# Mutating a minibinder against a P27 family terminase small subunit

The target is a phage terminase small subunit of the P27 family, from Gammaproteobacteria, or possibly one domain of it. The site spans several helices and nearby loops, and mixes hydrophobic and charged side chains.

Target sequence: MTESKVVPFKSARPPSELSSEARKLWSEILADYEIDDAGGLAMLRQLCETLDRLRECQKALKADGLTVKGYRGQPRPHPLLKTESECRRQMLACYRALNLDPLE

The starting binder has 87 residues, forming a long N-terminal loop and two helices: RRRRRRRRRRRRDDEDDDGGGGNKKDRIEIYEAILAILQDMFEYLEERLELAEDNPVSRAAQRDLEIDLREYEAAIEEAEMLIERAR

Structure prediction before any mutation:
């Protein structure tokens, strides 16, 4: 009863909605590193998806500015500021969890 | 307390480490691409900190940016050290 449920490995294709930047990162890391465990592939997927979300946040904040008008007309922090911060931290955490070795 | 040694993920050619296959520059190209992304994020954080001085959103948001800037700087320094060791 110690056997955990192992989900069969999908082919190592990137999620279809990745940007060209994220898709390139996905493909290059898989081409150069042996990542064959479900946890490693989950981290790589999360890294790539979070990069795209971060880029979308950056673009929206650049276009909208850092504040928006709240329901009562008062300036309020843009709602994506929190999302942007979470994405930055998550992207770095995923990168570190992959623990890639450039030397070997 | 864990005693398990943390293991870096190996490149696909780890069985050829003695053969001298390929140029070391080729092996570190993807890591340099990752470094470029990290550096771009660091520069973006610097720009955001300057903007926060002119248009303060909140002290908490500014502190979060400063924390993130330091974290990205540390990650960049770590990546640069690993690349230098490969040379």
């Amino acid at each position: 009863m110690t056997e955990s449920k192992v989900v069969p490995f999908k082919s190592a294709r990137p999620p279809s909605e990745l940007s060209s930047e994220a898709r390139k990162l996905w493909s290059e890391i898989l081409a150069d590193y042996e990542i064959d465990d479900a946890g490693g592939l989950a981290m790589l997927r999360q890294l790539c998806e979070t990069l795209d979300r971060l880029r979308e946040c950056q673009k929206a904040l650049k276009a909208d500015g850092l504040t928006v008008k709240g329901y009562r007309g008062q300036p309020r922090p843009h709602p994506l500021l929190k999302t942007e911060s979470e994405c930055r931290r998550q992207m770095l955490a995923c990168y570190r969890a992959l623990n890639l070795d450039p030397l070997e | 307390r864990r005693r398990r040694r943390r293991r870096r993920r190996r490149r696909r050619d780890d069985e050829d480490d003695d053969g001298g296959g390929g140029n070391k520059k080729d092996r570190i190209e993807i890591y340099e691409a990752i470094l470029a992304i990290l550096q771009d994020m660091f520069e973006y954080l610097e720009e955001r900190l300057e903007l926060a001085e002119d248009n303060p959103v909140s002290r908490a948001a500014q502190r979060d940016l400063e924390i993130d800037l330091r974290e990205y700087e540390a990650a960049i320094e770590e990546a640069e050290m690993l690349i230098e060791r490969a040379r």

Every structure and every effect on binding here comes from computational prediction, and none has been measured. Each variant is built on the running best, initially the starting binder, and compared with it. Mutations always refer to the binder.

## 1. p.Leu51Gln and p.Leu65Arg

Binder Leu51, in the first helix, rests against target Leu66, while Leu65, in the second, only grazes target Arg88. Predicted affinity falls sharply, and the complex cannot be modelled with confidence. Glutamine may weaken a hydrophobic contact, or the new arginine may repel target Arg88; the pairing leaves this open.

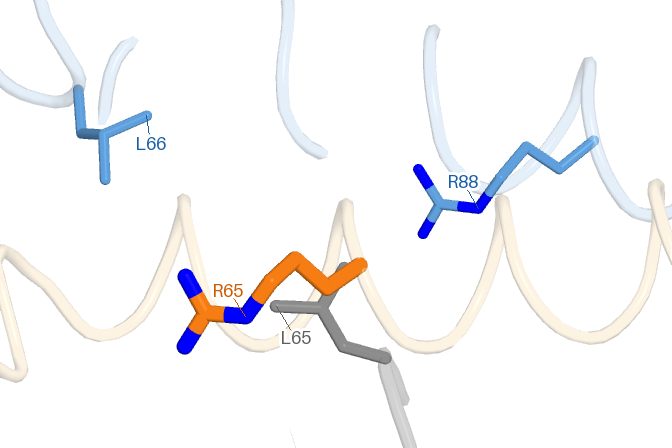
Mutation p.Leu65Arg on the earlier pose, near target Leu66 and Arg88, with the old side chain gray, the new one orange and target residues blue. Throughout, dashed lines are the polar contacts of just the one model drawn; the text counts only contacts that most of the models share.

## 2. p.Arg48His and p.Leu82Gln

Arg48, in the first helix, forms a salt bridge with target Glu84 and touches Leu66, though it lies near the like-charged Arg88. Binder Leu82, in the second helix, contacts target Pro102. This variant is a poorer predicted binder, with no reliable placement. Short, mostly neutral histidine probably loses the salt bridge, and polar glutamine may suit the proline less well.

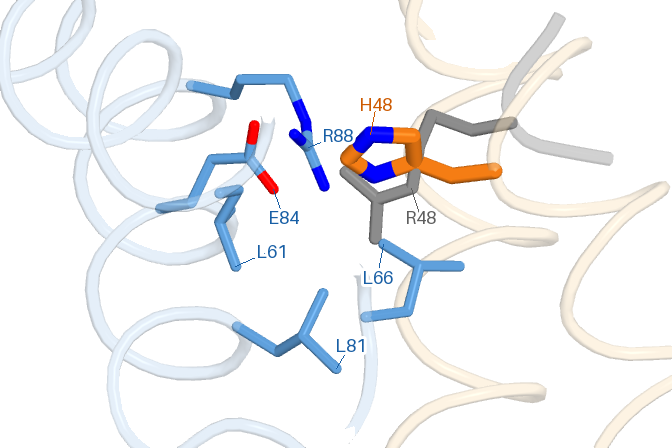
Mutation p.Arg48His near target Leu66, Glu84 and Arg88.

## 3. p.Ala86Leu

Ala86, at the end of the second helix, touches target Leu103. The mutation is predicted to be deleterious. Leucine makes no stable contact, and binder Leu38 leaves target Tyr95, although binder Glu78 gains a salt bridge to target Arg96. The added bulk may shift how the helices sit.

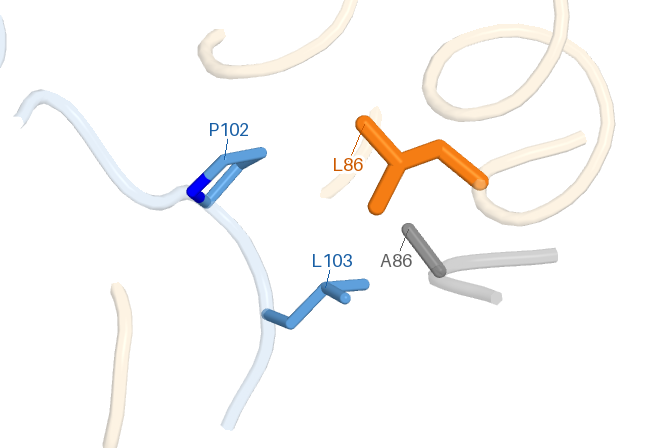
Mutation p.Ala86Leu beside target Pro102 and Leu103.

## 4. p.Ile37Met

Ile37, in the first helix, nestles against target Leu25 and Leu51. Predicted affinity is much lower, and no trustworthy pose emerges. Methionine is also hydrophobic, so shape probably matters: a long, flexible side chain may fit this patch less well than compact, branched isoleucine.

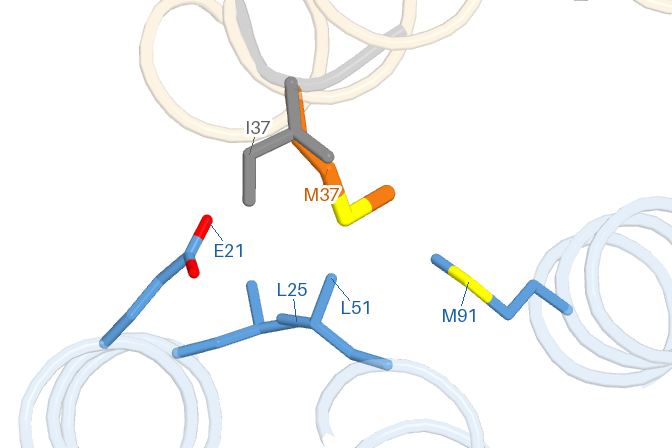
Mutation p.Ile37Met among target Glu21, Leu25, Leu51 and Met91.

## 5. p.Asp14Asn

Asp14, in the N-terminal loop, has no lasting contact with the target. The mutation is predicted to be neutral. Asparagine makes none either, suggesting that this charge matters little. Elsewhere, binder Asp68 loses its packing against target Arg89 at no apparent cost.

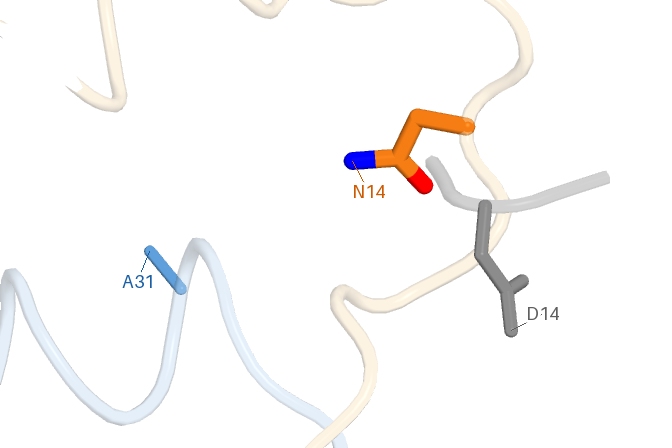
Mutation p.Asp14Asn with target Ala31, the old binder overlaid on the new pose.

## 6. p.Ala75Val

Ala75, in the second helix, lightly brushes target Leu92 and Arg96. The mutation is predicted to impair binding severely, and the binder's placement becomes uncertain. There may be room for little more than a methyl group here, and valine is also less favorable in helices.

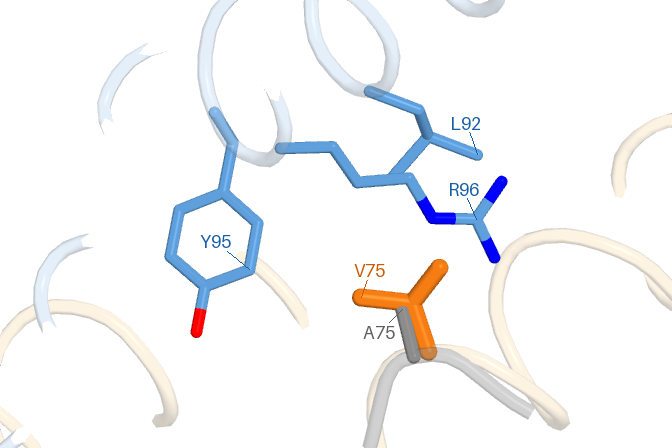
Mutation p.Ala75Val facing target Leu92, Tyr95 and Arg96.

## 7. p.Ile30Lys and p.Tyr72Ser

Ile30, in the first helix, lies against target Glu28 and Asp32. Binder Tyr72, in the second, contacts target Arg88, Met91 and Leu92 and hydrogen-bonds to the Arg88 backbone. Predicted affinity falls steeply, leaving no dependable model. Serine can neither fill the ring's space nor easily reach that backbone, which could outweigh any attraction between lysine and the target's acids. Neither effect is isolated.

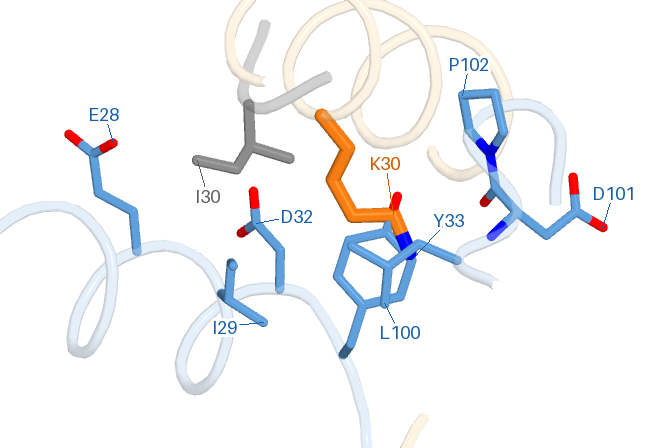
Mutation p.Ile30Lys on the earlier pose, near target Glu28, Ile29 and Asp32.

## 8. p.Leu45Pro and p.Asp64Ala

Leu45, in the first helix, leans on target Arg88, and binder Asp64, in the second, forms a salt bridge with target Arg89. The result is a far poorer predicted binder whose pose is unresolved. Proline tends to break helices and alanine cannot pair with a charge, so either could be responsible.

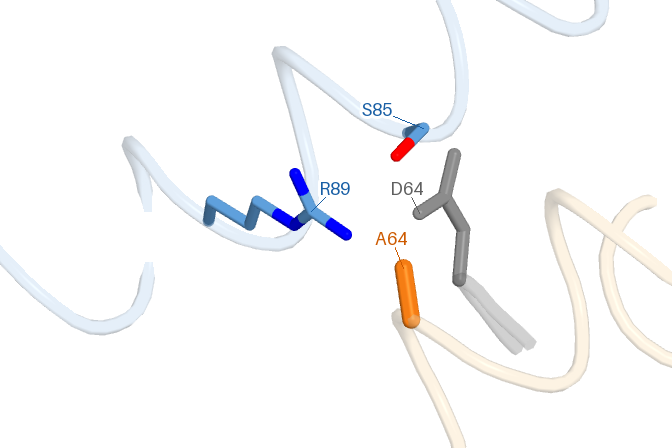
Mutation p.Asp64Ala on the earlier pose, near target Ser85 and Arg89.

## 9. p.Asp68Lys

Asp68, in the second helix, forms salt bridges with target Arg88 and Arg89 and packs against the latter. The charge reversal is predicted to be strongly deleterious, and no convincing complex forms. Lysine most likely turns attraction to these arginines into repulsion.

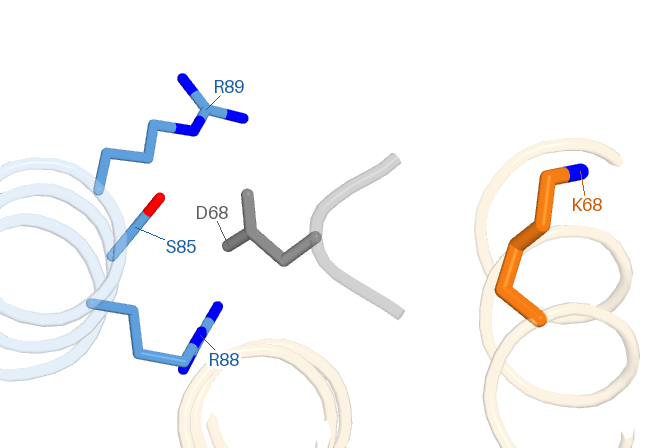
Mutation p.Asp68Lys on the earlier pose, facing target Ser85, Arg88 and Arg89.

## 10. p.Glu78Tyr

Glu78, in the second helix, makes only glancing contact with target Arg96. Predicted affinity is far lower, with no credible pose. So light a contact does not explain the loss, though the ring might crowd the interface, or the negative charge might help at a distance.

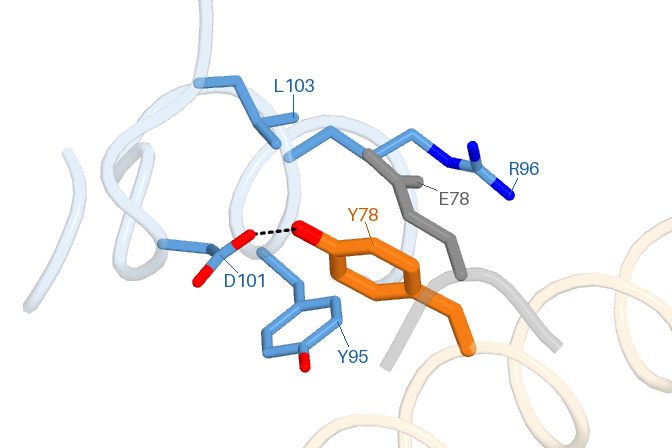
Mutation p.Glu78Tyr near target Tyr95, Arg96, Asp101 and Leu103.

## 11. p.Arg6Tyr and p.Arg10Pro

Both positions lie in the N-terminal loop, where Arg6 touches target Asn99 and Arg10 skims target Tyr33 and Glu34. Predicted affinity rises, and this variant becomes the running best, carrying both mutations forward.

Tyr6 makes a backbone hydrogen bond to target Asn99, and Pro10 settles against target Tyr33, Asp101 and Leu103. Binder Arg7 now touches target Asn99, while binder Arg8 contacts target Ile35 and forms a salt bridge with Asp37. Proline may stiffen the loop in a useful shape, but the credit cannot be divided between the mutations.

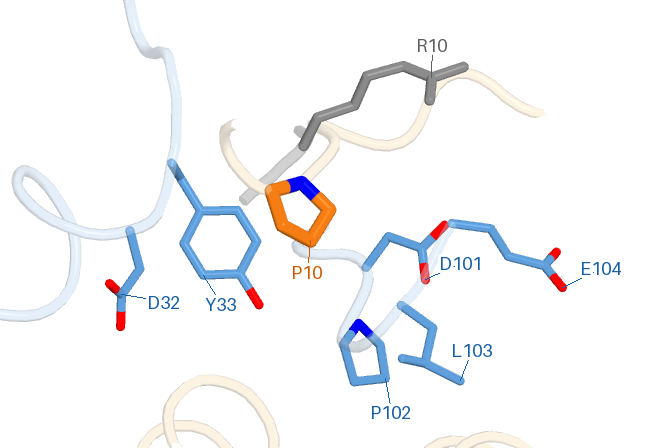
Mutation p.Arg10Pro near target Tyr33, Asp101 and Leu103, the old binder overlaid on the new pose.

## 12. p.Met41Asp and p.Asp64Leu

Met41, in the first helix, packs against target Leu54, Arg55 and Met91, while binder Asp64 touches and pairs with target Arg89. Together the mutations are predicted to impair binding greatly, and the model gives no firm placement. Aspartate may be too short to replace methionine's contacts, and leucine gives up a salt bridge.

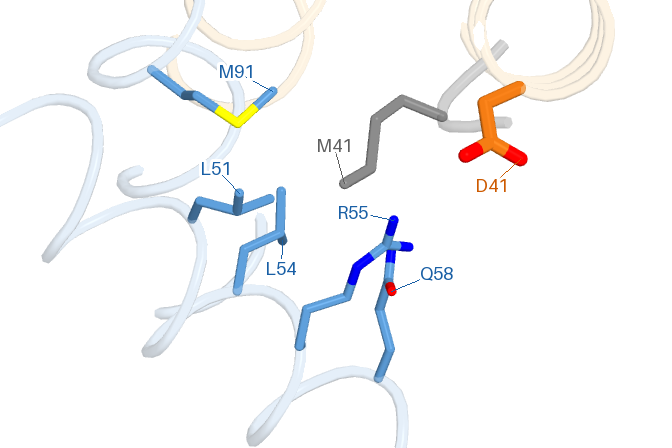
Mutation p.Met41Asp on the earlier pose, near target Leu54, Arg55, Gln58 and Met91.

## 13. p.Asp64Tyr and p.Tyr72Trp

In the second helix, Asp64 pairs with target Arg89, and Tyr72 lies across target Arg88, Met91 and Leu92. Predicted affinity falls a long way, with no reliable pose to inspect. Tryptophan is bulkier and lacks the hydroxyl that probably bonds to the Arg88 backbone, but the lost charge at binder position 64 could also contribute.

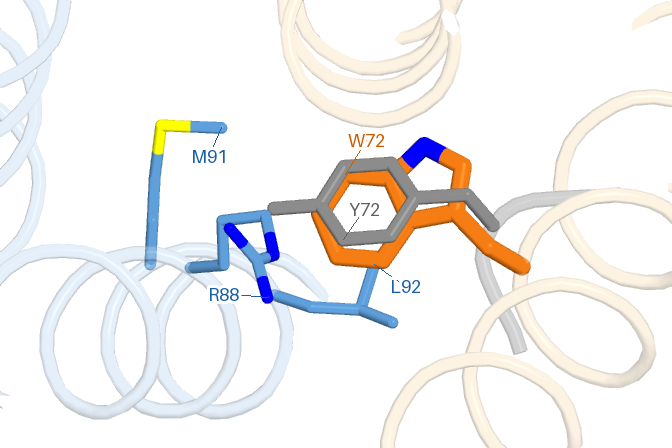
Mutation p.Tyr72Trp on the earlier pose, against target Arg88, Met91 and Leu92.

## 14. p.Met41His and p.Leu82Tyr

Met41 sits against target Leu54, Arg55 and Met91, and binder Leu82 against target Pro102. This variant is a poorer predicted binder. Both new residues keep those contacts, and His41 adds a hydrogen bond to target Gln58.

However, binder Tyr31 loses its hydrogen bond to target Tyr95 and its contact with Leu100, and binder Leu38 also leaves Tyr95. Binder Ile30 gains contact with target Ile29 and Tyr33, while binder Asp26 approaches the like-charged target Asp32. Either new ring may displace the first helix.

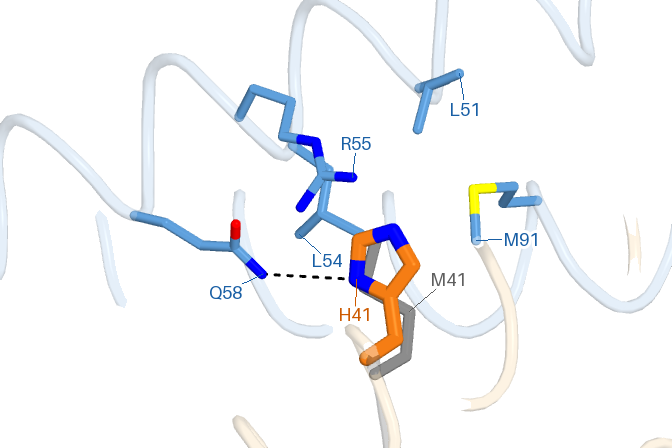
Mutation p.Met41His among target Leu54, Arg55, Gln58 and Met91.

## 15. p.Lys24Val and p.Arg48Val

In the first helix, Lys24 touches target Leu103, and Arg48 contacts target Leu66 and pairs with Glu84. Predicted affinity is much lower, and the pose is in doubt. As with histidine at position 48, losing the salt bridge is a plausible cause, but again a second mutation confounds the comparison.

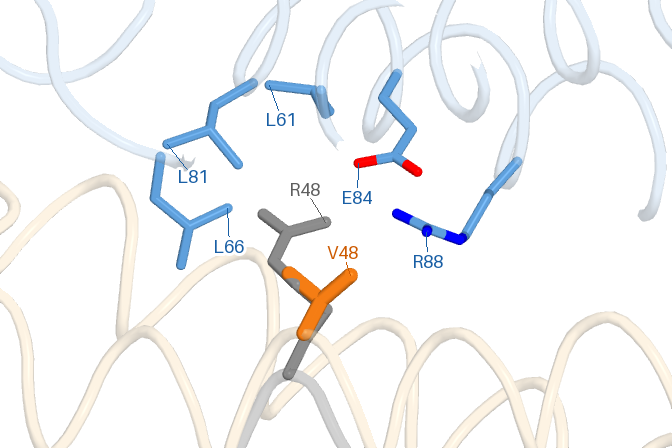
Mutation p.Arg48Val near target Leu66, Leu81, Glu84 and Arg88.

## 16. p.Met41Glu

Met41, which contacts target Leu54, Arg55 and Met91, now changes alone. The mutation is predicted to be beneficial and joins the running best.

Glu41 forms salt bridges with target Arg55 and Arg88, packs against the latter and hydrogen-bonds to Gln58. These gains apparently outweigh the loss of binder Arg11's hydrogen bonds to the target backbone and binder Arg8's contact with target Ile35. Glutamate reaches one carbon farther than aspartate, which may explain the contrast with variant 12, although that variant also lacks Asp64.

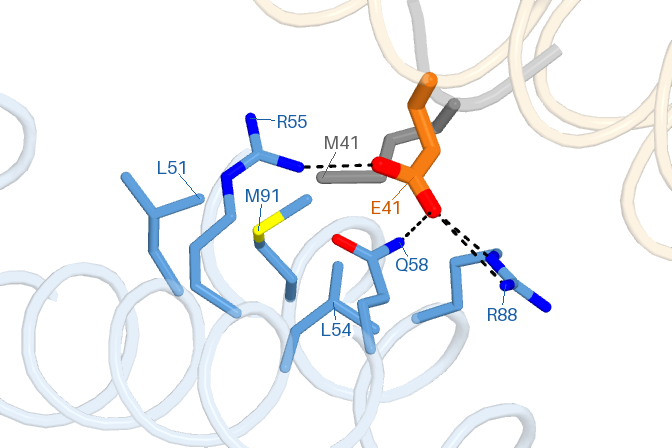
Mutation p.Met41Glu near target Arg55, Gln58 and Arg88.

## 17. p.Arg11Lys

In the running best, Arg11 of the N-terminal loop has no persistent target contact. Predicted affinity is essentially unchanged, and arginine stays. Lysine lies along target Ala31 to Glu34 and hydrogen-bonds to the backbone of Leu30, Ala31 and Asp32. Extra contacts in a flexible loop evidently need not yield a predicted gain.

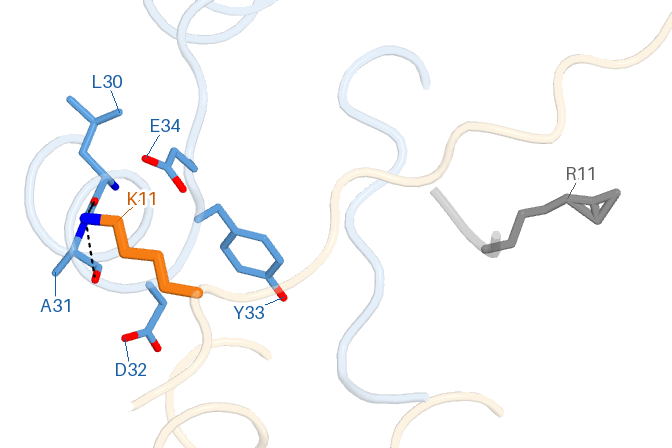
Mutation p.Arg11Lys beside target Leu30 to Glu34, the old binder overlaid on the new pose.

## 18. p.Asn55Leu

Asn55, in the loop joining the helices, makes no consistent contact with the target. The mutation is predicted to improve binding and is kept in the running best.

Leu55 packs against target Thr67 and Pro75, probably burying nonpolar surface that asparagine leaves exposed. Binder Arg9 and Arg11 gain backbone hydrogen bonds with target Glu34 and Asp32, respectively. Meanwhile, binder Ile37 leaves target Leu25, binder Arg48 leaves target Leu66, and binder Tyr44 loses its hydrogen bond to target Glu84.

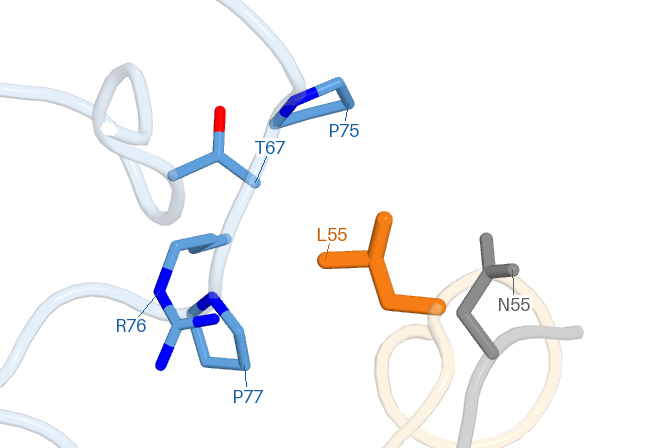
Mutation p.Asn55Leu near target Thr67, Pro75 and Pro77, the old binder overlaid on the new pose.

## The final design and what the target favors

The best design overall is variant 18, carrying p.Arg6Tyr, p.Arg10Pro, p.Met41Glu and p.Asn55Leu. Its predicted affinity is much higher than the starting binder's, and its interface is modelled with confidence.

Final sequence: RRRRRYRRRPRRDDEDDDGGGGNKKDRIEIYEAILAILQDEFEYLEERLELAEDLPVSRAAQRDLEIDLREYEAAIEEAEMLIERAR

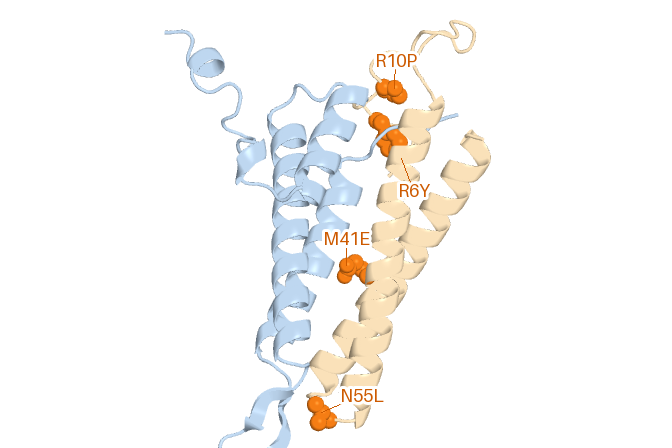
The final complex, with the target pale blue, the binder pale orange and side chains that differ from the start as orange spheres.

The predictions favor acids facing the target's arginines: binder Glu41 by target Arg55 and Arg88, and binder Asp68 by target Arg89. Around these they favor closely fitted nonpolar side chains, with branched isoleucine at binder position 37, alanine at 75 and 86, and leucine at 55 against the target's strands.

Evidence from paired mutations is less direct. It supports keeping binder Tyr72 against target Arg88 and Leu92, binder Arg48 opposite target Glu84, and binder Tyr6 and Pro10 together in the loop. Binder Ile30, Leu45, Leu51, Asp64 and Leu82 are also safer left alone, since every variant altering them has lower predicted affinity.

The predictions argue against a positive charge at binder position 68, methionine at 37, added bulk at 75, 78 or 86 and, less certainly, proline within the first helix. Conservative swaps at loop positions 11 and 14 are predicted to make little difference.